Interviewer: The target is the UPF0033 domain-containing protein from Pyrodictium delaneyi.

Target sequence: MAQQGEVVDLRGKICPEPYVRAMKLLEQAPKGSVLRIVMDSWRRVIMLVSAVKALGMKVDVAKHDEKSFLITIEKSVEEKKEKS

Starting antibody Fv, numbered sequentially along each chain: VH: EVQLQQSGPELVQPGASVKISCKTSGYDITYFFTHWVKQSHGKSLEWIGGIFSYRGLTSYKQSFKDKATLTVDKSSSTAYMELNSLTSEDSAVYYCATDPSMYWGQGTLVTVSA VL: DILLTQSPAILSVSPGERVSFSCRASQSIEIFLHWFQQRINGSPRLLIEYTTELISGIPSRFSGSGSGTDFTLTINSVESEDIADYYCQQDFNAPYTFGSGTKLEIK

This is the structural model for those sequences.
């Protein structure tokens, strides 16, 4: 089965601001899906990671190339119950 | 142009409450934290807490958890901090700032009369 | 809570001199250290984020270095407009904390 959520490359984007763009994509993504974003600004990566963690979602950051990062976000399916 | 405009100075009695507003413009407050910082006269800056407008999620320094209440009204792009049970130790300048604290309000002086 | 210790409390220098501000964290905060300037009667102004990243519009005479627990803000050639208090701040872990500040004076 194909992996959900193709990679969205936000490197060099100016409008809308890359962090805002990422948050809008996360807002629109289906619950339970995986969102993958490439960013080349450590500030934006940290902002996104902080927001995603505040929302209780799982997030991973990996090196994409020498000056960019791949952020993988698992959008929560659930409100109050945490179950493995 | 990003701006954070805070409400004016407050002179209040001990035991009272005060609600400081922070009206933002030039960006979409929805996707950002708003942080609040206390600066007592002649003293350093102290982080009070922050609120994430997207879900209204708050984080507080423990010493302020029973003192401050942070809220946000996304429709008016305004963040609020309410301080309760005021004492002279609460007299300070209070700032709001955006995440990542790149832009700051002008400060709101709160004076708790003796 | 992560304690940030700034030293010295006051730096007094002549115009054109190089000056360095020290900030030491009580535990590793990696690169999550930011520098602010506050002029008299002014709001804090972000100069440098994430240890080394100069904020757009801040003069290039400002630079930051360090990592882990030891951090330095440097003004390569001090100008009279640089008279201010300088604070470091960490956002590695809540509660976020500030150093006690270093006052820069011009002789």
């Amino acid at each position: 089965m194909a992996q959900q959520g193709e990679v969205v490359d936000l490197r060099g984007k100016i409008c809308p601001e890359p962090y805002v763009r990422a948050m809008k994509l996360l807002e629109q993504a289906p619950k339970g899906s995986v969102l993958r974003i490439v960013m080349d600004s450590w500030r934006r990566v940290i902002m996104l990671v902080s927001a995603v963690k505040a929302l209780g979602m799982k997030v991973d950051v990996a090196k994409h190339d020498e000056k960019s990062f791949l952020i993988t976000i698992e959008k929560s399916v659930e409100e109050k119950k945490e179950k493995s | 142009e990003v701006q954070l405009q805070q409400s004016g100075p407050e002179l209040v009695q001990p035991g009272a409450s005060v609600k400081i507003s922070c009206k933002t413009s030039g960006y979409d407050i929805t996707y950002f934290f708003t942080h609040w910082v206390k600066q007592s006269h002649g003293k350093s800056l102290e982080w009070i807490g922050g609120i994430f407008s997207y879900r209204g999620l708050t984080s507080y320094k423990q010493s302020f958890k029973d003192k401050a209440t942070l809220t946000v009204d996304k429709s008016s792009s305004t963040a609020y901090m309410e301080l309760n049970s005021l004492t002279s130790e609460d007299s300070a300048v209070y700032y709001c700032a955006t995440d990542p604290s790149m832009y700051w309000g002008q400060g709101t002086l709160v004076t708790v009369s003796a | 809570d992560i304690l940030l210790t700034q030293s010295p409390a006051i730096l007094s220098v002549s115009p054109g001199e190089r000056v360095s501000f020290s900030c030491r964290a009580s535990q590793s905060i990696e690169i999550f250290l930011h520098w602010f300037q506050q002029r008299i009667n002014g709001s804090p102004r972000l100069l440098i984020e994430y240890t080394t990243e100069l904020i757009s519009g801040i003069p290039s005479r400002f630079s930051g270095s360090g990592s882990g627990t030891d951090f330095t803000l440097t003004i390569n050639s001090v100008e009279s407009e640089d008279i201010a208090d300088y604070y470091c701040q960490q956002d590695f872990n809540a509660p976020y904390t500030f150093g006690s500040g270093t006052k820069l004076e011009i002789k």

Designer: Nothing here has been made or measured; all structures and binding effects are computed predictions.

Interviewer: What happens with VH F32->V + P100->G?

Designer: VH F32, in CDR-H1, rests against target Y19, V20 and M47, while VH P100, in CDR-H3, meets target R43. The predicted loss is large. The antibody shifts, valine finds no lasting contact, and glycine only grazes R43. Valine may be too short for that hydrophobic patch, and glycine may loosen the loop.

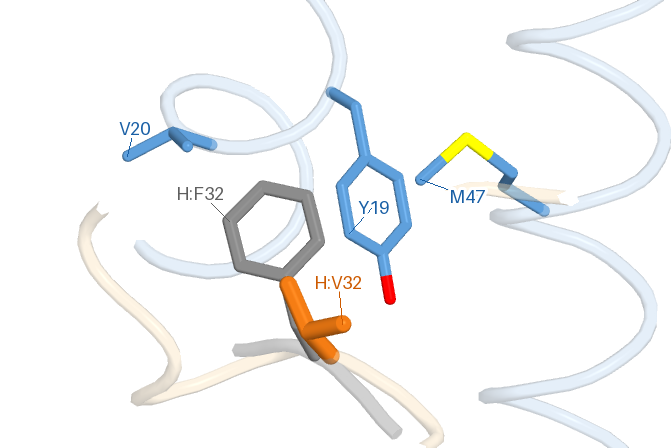
VH F32->V beside target Y19, V20 and M47, with the old side chain gray, the new one orange and target residues blue. Throughout, dashed lines are the polar contacts of just the one model drawn; the discussion ignores those that don't recur across predictions.

Interviewer: And VH F32->V + Y54->F?

Designer: Besides the same VH F32 contacts, this involves VH Y54 in CDR-H2, which lies against target E27 and L55. The variant is predicted to bind much more weakly, and no reliable complex emerges. The valine common to both variants is a suspect, though the missing tyrosine hydroxyl could also matter.

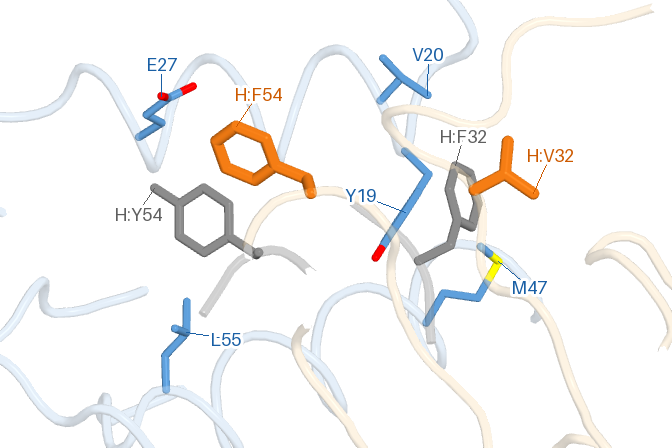
VH Y54->F + F32->V with target Y19, V20, E27, M47 and L55.

Interviewer: How about VH F52->Y + R55->K?

Designer: In CDR-H2, VH F52 touches target A51 and L55, and VH R55 touches target L55. The pair is predicted to diminish binding. The tyrosine hydrogen-bonds to target Y19 and keeps A51, while lysine keeps L55 and forms a salt bridge with target E79. Those added polar contacts leave the loss unexplained.

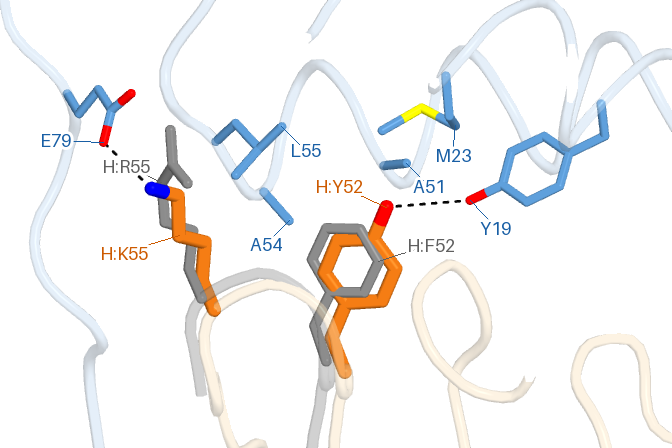
VH F52->Y + R55->K near target Y19, A51, L55 and E79.

Interviewer: What does VH F32->W + P100->D do?

Designer: It replaces the ring on target Y19, V20 and M47, and the proline beside target R43. A large predicted loss follows, with no dependable placement of the antibody. Tryptophan may be too bulky, or aspartate may disturb the loop despite its possible attraction to arginine.

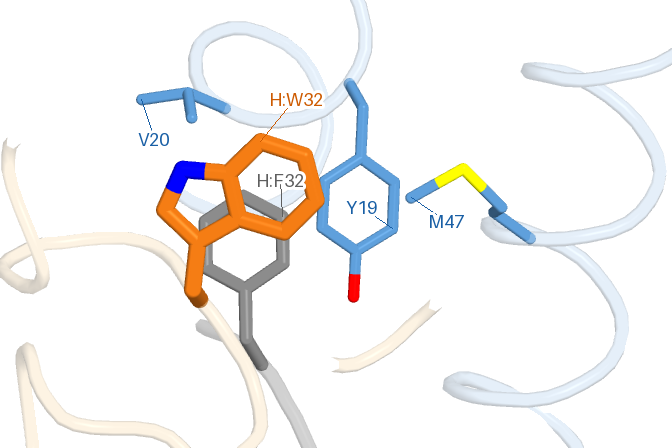
VH F32->W with target Y19, V20 and M47.

Interviewer: What about VH R55->S + VL Y50->K?

Designer: VH R55 leans on target L55, and VL Y50, in CDR-L2, covers target R43 and I46. Predicted binding falls sharply, and the binding geometry becomes uncertain. Serine has little reach, and lysine trades an aromatic surface for a positive charge that R43 could repel.

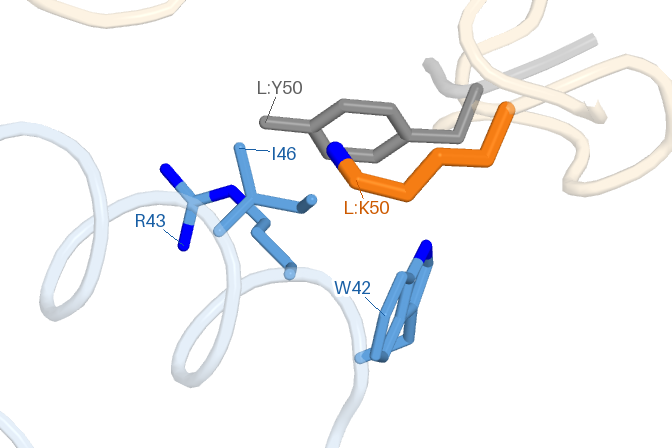
VL Y50->K near target W42, R43 and I46.

Interviewer: How does VH D99->G + VL L54->S fare?

Designer: VH D99, in CDR-H3, just brushes target M47, and VL L54, in CDR-L2, has no stable contact. This is a predicted gain, and the variant becomes the current lead. VL S54 makes a backbone hydrogen bond to target R43, and VH Y31 settles against target Y19. VH G99 makes no lasting contact, and VH P100 leaves R43. Removing a charge near hydrophobic M47 may help, as may the new bond, but their effects cannot be separated.

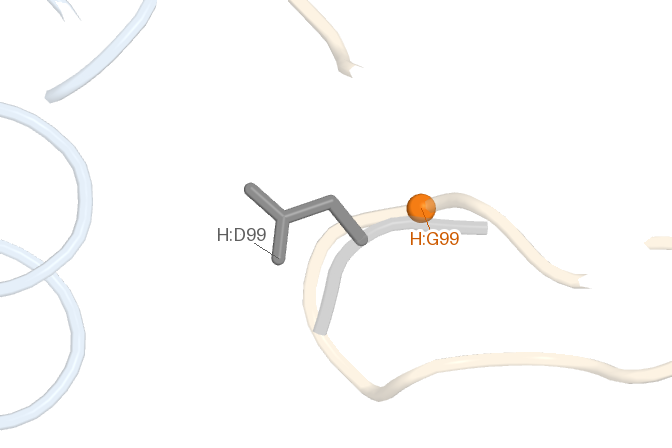
VH D99->G, with no target residue close enough to be drawn.

Interviewer: And VH I51->L + F52->Y on that lead?

Designer: VH I51 has no regular target contact, while VH F52 sits on target A51, A54 and L55. The pair is predicted to boost binding, so both substitutions join the current lead. The antibody repositions, and VH Y52 meets target M23, E27 and L55, hydrogen-bonding to E27. VH F33 gains target L55 and VH R55 gains E27, while VH Y31 loses its hydrogen bond to E27. Tyrosine offers a ring for hydrophobic neighbors and a hydroxyl for the carboxylate. Yet it featured in an earlier predicted loss, so context matters; VH L51, still without contact, may reshape the loop.

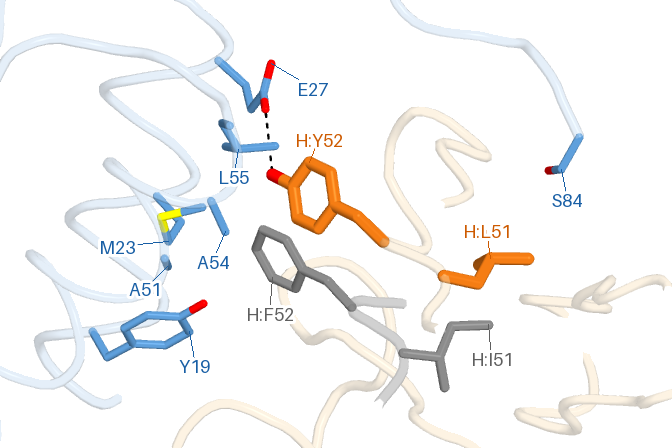
VH F52->Y + I51->L with target M23, E27, A51, A54 and L55.

Interviewer: What comes of VH Y52->L + P100->E?

Designer: VH Y52 holds target M23, E27 and L55, and VH P100 now rests on target Y19 and M47. This variant is predicted to bind more weakly. Leucine retains only L55, and glutamate contacts target R43 and M47. As the antibody moves, VH F33 loses target A51, A54 and L55. The tyrosine's hydrogen bond may have helped hold that arrangement.

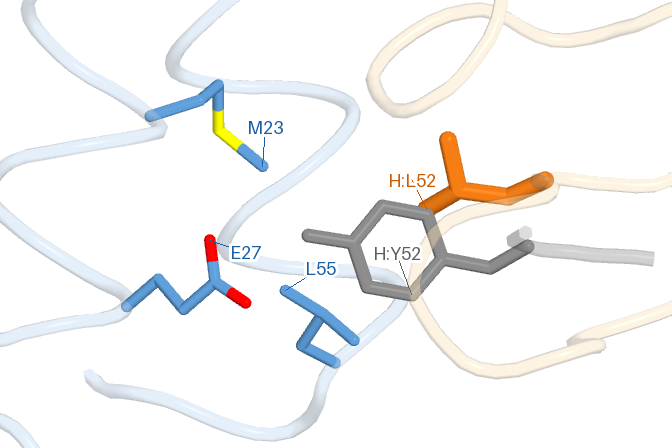
VH Y52->L beside target M23, E27 and L55.

Interviewer: And VH Y54->L + P100->E?

Designer: VH Y54 lies against target E27, and the proline against target Y19 and M47. Here the predicted loss is large. Leucine keeps E27 and glutamate keeps M47, but the latter misses Y19, and VH S101 loses its hydrogen bond to target R43. A carboxylate probably suits this hydrophobic spot poorly, though the deeper drop suggests the VH Y54 ring matters too.

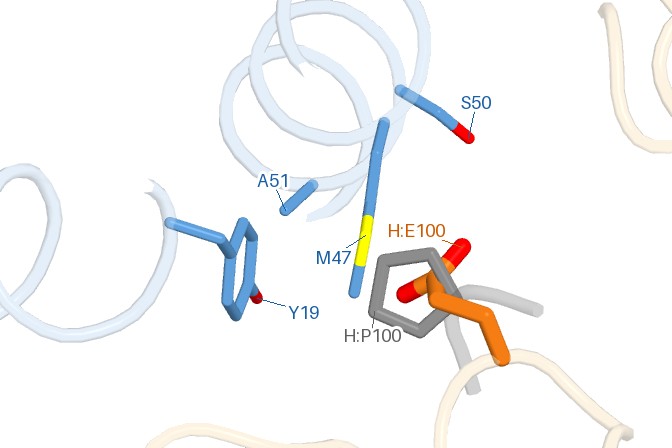
VH P100->E near target Y19, M47, S50 and A51.

Interviewer: What is the effect of VH L57->P + VL E53->T?

Designer: Both are peripheral: VH L57 skims target L55 and K81, and VL E53 skims target W42 and R43. Predicted binding is essentially unchanged, and the current lead stays. Proline has no persistent contact, while threonine nestles against R43. Neither original side chain seems to contribute much.

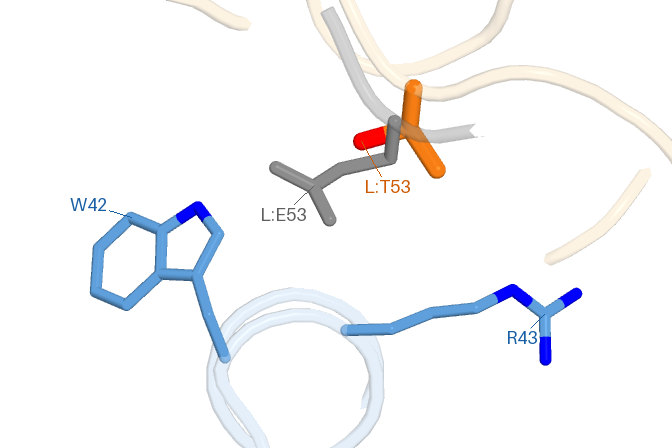
VL E53->T beside target W42 and R43.

Interviewer: How about VH Y31->M + F32->M?

Designer: VH Y31 lies along target M23, K24 and E27, with a backbone hydrogen bond to target Y19. VH F32 covers target Y19 and V20. The substitutions are predicted to diminish binding greatly, leaving no trustworthy bound structure. Methionine is hydrophobic but flexible, and probably cannot replace flat, rigid rings against this helix.

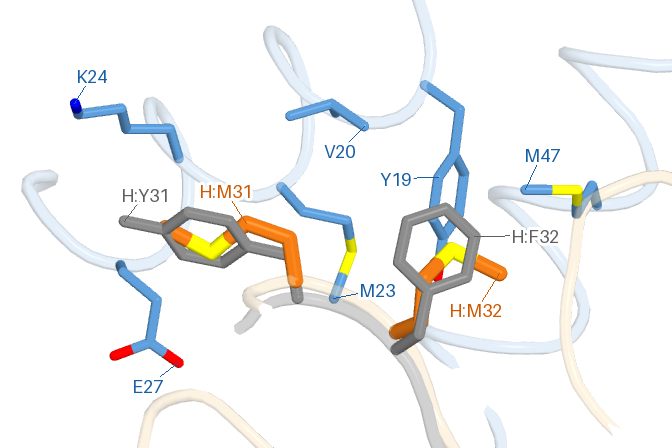
VH Y31->M + F32->M with target Y19, V20, M23, K24 and E27.

Interviewer: What happens with VH R55->E + VL Y96->I?

Designer: VH R55 forms a salt bridge with target E27, while VL Y96, in CDR-L3, is at the edge of target A54. Much weaker binding is predicted, and the complex cannot be modelled with confidence. Putting one glutamate beside another plausibly causes repulsion, although losing the VL ring may contribute.

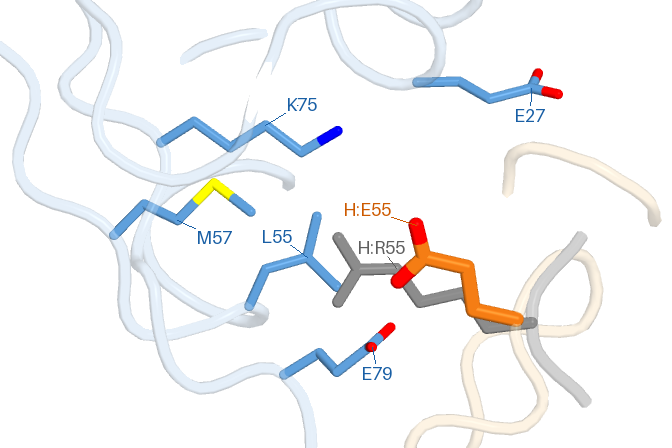
VH R55->E near target E27, L55, K75 and E79.

Interviewer: And VH Y52->M + G56->S?

Designer: The tyrosine contacts target M23, E27 and L55; VH G56 lightly touches target E82 and S84. The result is a predicted loss. In a shifted complex, methionine only brushes target Y19, M23 and A51, and serine brushes target K81. VH F33 again loses target A51 and L55. Methionine cannot reproduce the hydroxyl's bond to E27, and the loop may also need glycine's freedom.

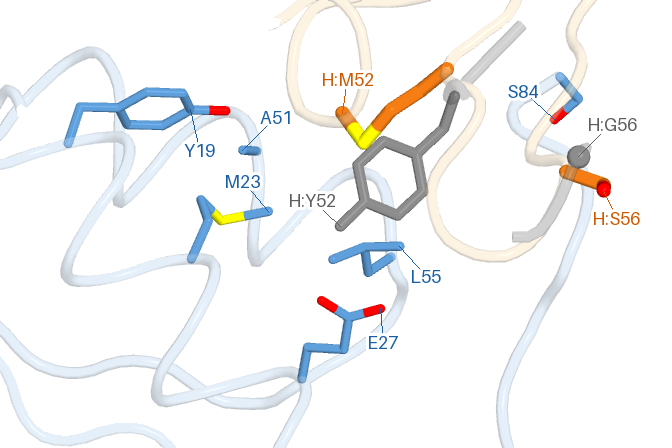
VH Y52->M + G56->S with target Y19, M23, E27, A51 and S84.

Interviewer: What does VH R55->V + G56->Y do?

Designer: It changes the arginine paired with target E27 and the glycine near target E82 and S84. The variant is predicted to bind far more weakly. Valine meets target L55 instead, tyrosine finds no steady partner, and the displaced VH F33 leaves target A51, A54 and L55. The lost salt bridge and a strained loop are both possible causes.

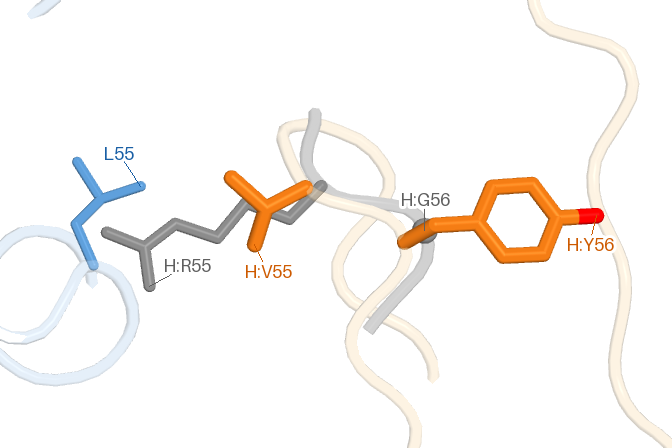
VH R55->V + G56->Y near target L55, with the old binder laid onto the new pose.

Interviewer: How does VH Y52->L + VL Y50->I compare?

Designer: VH Y52 spans target M23, E27 and L55, and VL Y50 now spans target I46, M47 and S50. This is predicted to diminish binding. The antibody shifts, leaving leucine on target A51 and L55 and isoleucine on target W42. VH F33 loses its hydrophobic patch once more. That has accompanied every replacement of VH Y52, suggesting the tyrosine helps set the orientation.

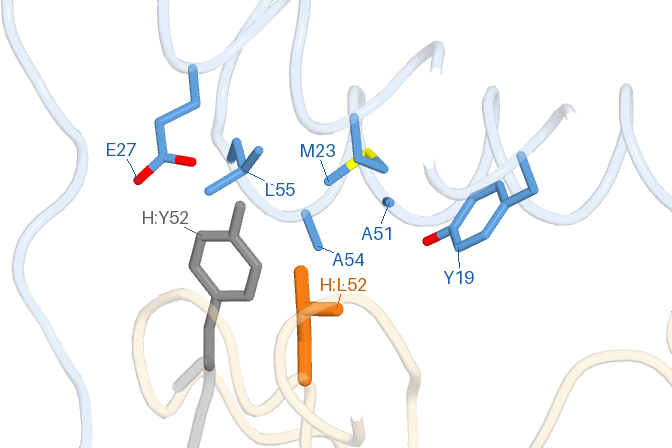
VH Y52->L with target M23, E27, A51, A54 and L55.

Interviewer: What about VH R55->H + L57->Y?

Designer: The arginine bridges to target E27, and the leucine only grazes target L55 and K81. No real change in binding is predicted, so the current lead is kept. Histidine makes faint contact with E27 and L55, while tyrosine lies against target L55, K81 and K83. The larger ring may offset the missing salt bridge, which is evidently not indispensable in these predictions.

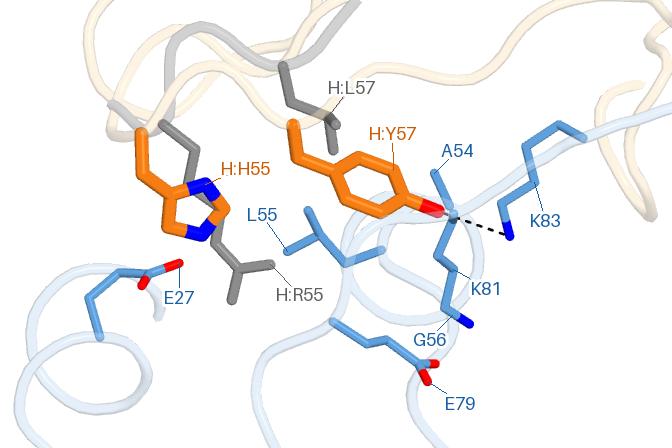
VH L57->Y + R55->H near target E27, L55, K81 and K83.

Interviewer: And VH G56->P + L57->P?

Designer: Both touch lightly, glycine at target E82 and S84, leucine at target L55 and K81. Weaker binding is predicted. VH P56 has no lasting contact, VH P57 skims E82, and VH R55 loses its salt bridge to target E27. Since VH P57 was tolerated before, suspicion falls on VH P56, or on adjacent prolines stiffening the loop.

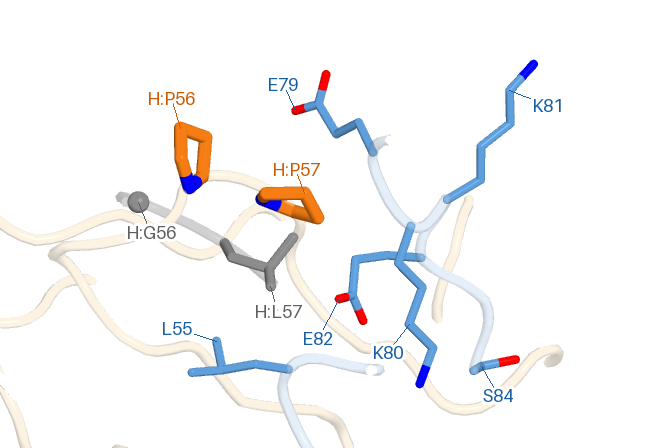
VH L57->P + G56->P with target L55, K81, E82 and S84.

Interviewer: What happens with VH R55->Y + VL I31->Y?

Designer: VH R55 pairs with target E27, and VL I31, in CDR-L1, rests on target I46. The pair brings a large predicted loss. VH Y55 touches E27 without a salt bridge, while VL Y31 contacts target W42 and I46. VH Y52 loses its packing against E27, and VH F33 loses target A51. The added bulk may disturb neighboring contacts, but either substitution could be responsible.

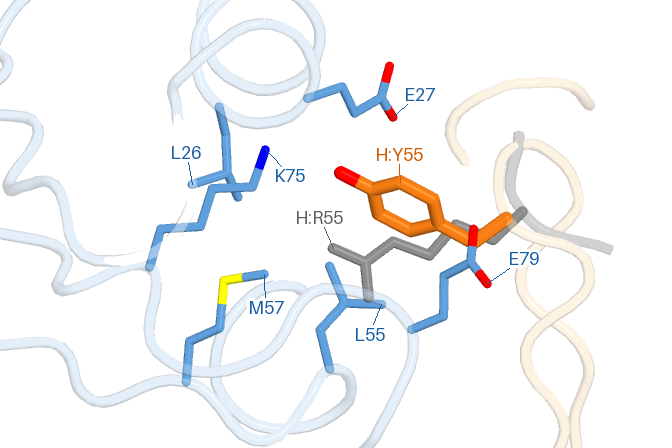
VH R55->Y near target L26, E27, L55 and M57.

Interviewer: Which design comes out best overall?

Designer: The one carrying VH I51->L + F52->Y + D99->G + VL L54->S. It is predicted to bind much more tightly than the starting antibody, with moderate confidence in the modelled interface.

Final sequence: VH: EVQLQQSGPELVQPGASVKISCKTSGYDITYFFTHWVKQSHGKSLEWIGGLYSYRGLTSYKQSFKDKATLTVDKSSSTAYMELNSLTSEDSAVYYCATGPSMYWGQGTLVTVSA VL: DILLTQSPAILSVSPGERVSFSCRASQSIEIFLHWFQQRINGSPRLLIEYTTESISGIPSRFSGSGSGTDFTLTINSVESEDIADYYCQQDFNAPYTFGSGTKLEIK

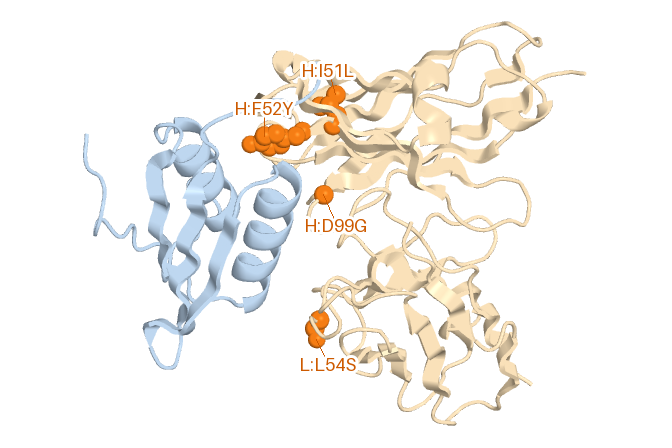
The whole final complex, with the target pale blue, the binder pale orange and side chains that differ from the start as orange spheres.

Interviewer: What does this target want from a binder?

Designer: The predictions favor aromatic coverage of its helical surface, with polar partners at chosen points. VH Y31 and F32 cover target Y19, V20, M23 and K24, and VH F33 covers target A51, A54 and L55. Target E27 suits a tyrosine hydroxyl at VH 52, a ring at VH 54 and arginine at VH 55, though histidine is tolerated there alongside VH Y57. Compact, uncharged VH P100 fits target Y19 and M47.

VL I31 and Y50 supply hydrophobic surface for target I46 and M47, and VL F32 lies on target S50 and K53. Target R43 takes a salt bridge from VL E49 and a hydrogen bond from VH S101, while VL D91 hydrogen-bonds to target S50.

The predictions disfavor replacing VH F32 or Y52, putting acids at VH 55 or 100, and giving up VH G56. VH 57 and VL 53 look more permissive. Because every substitution came paired with another, these preferences remain inferences.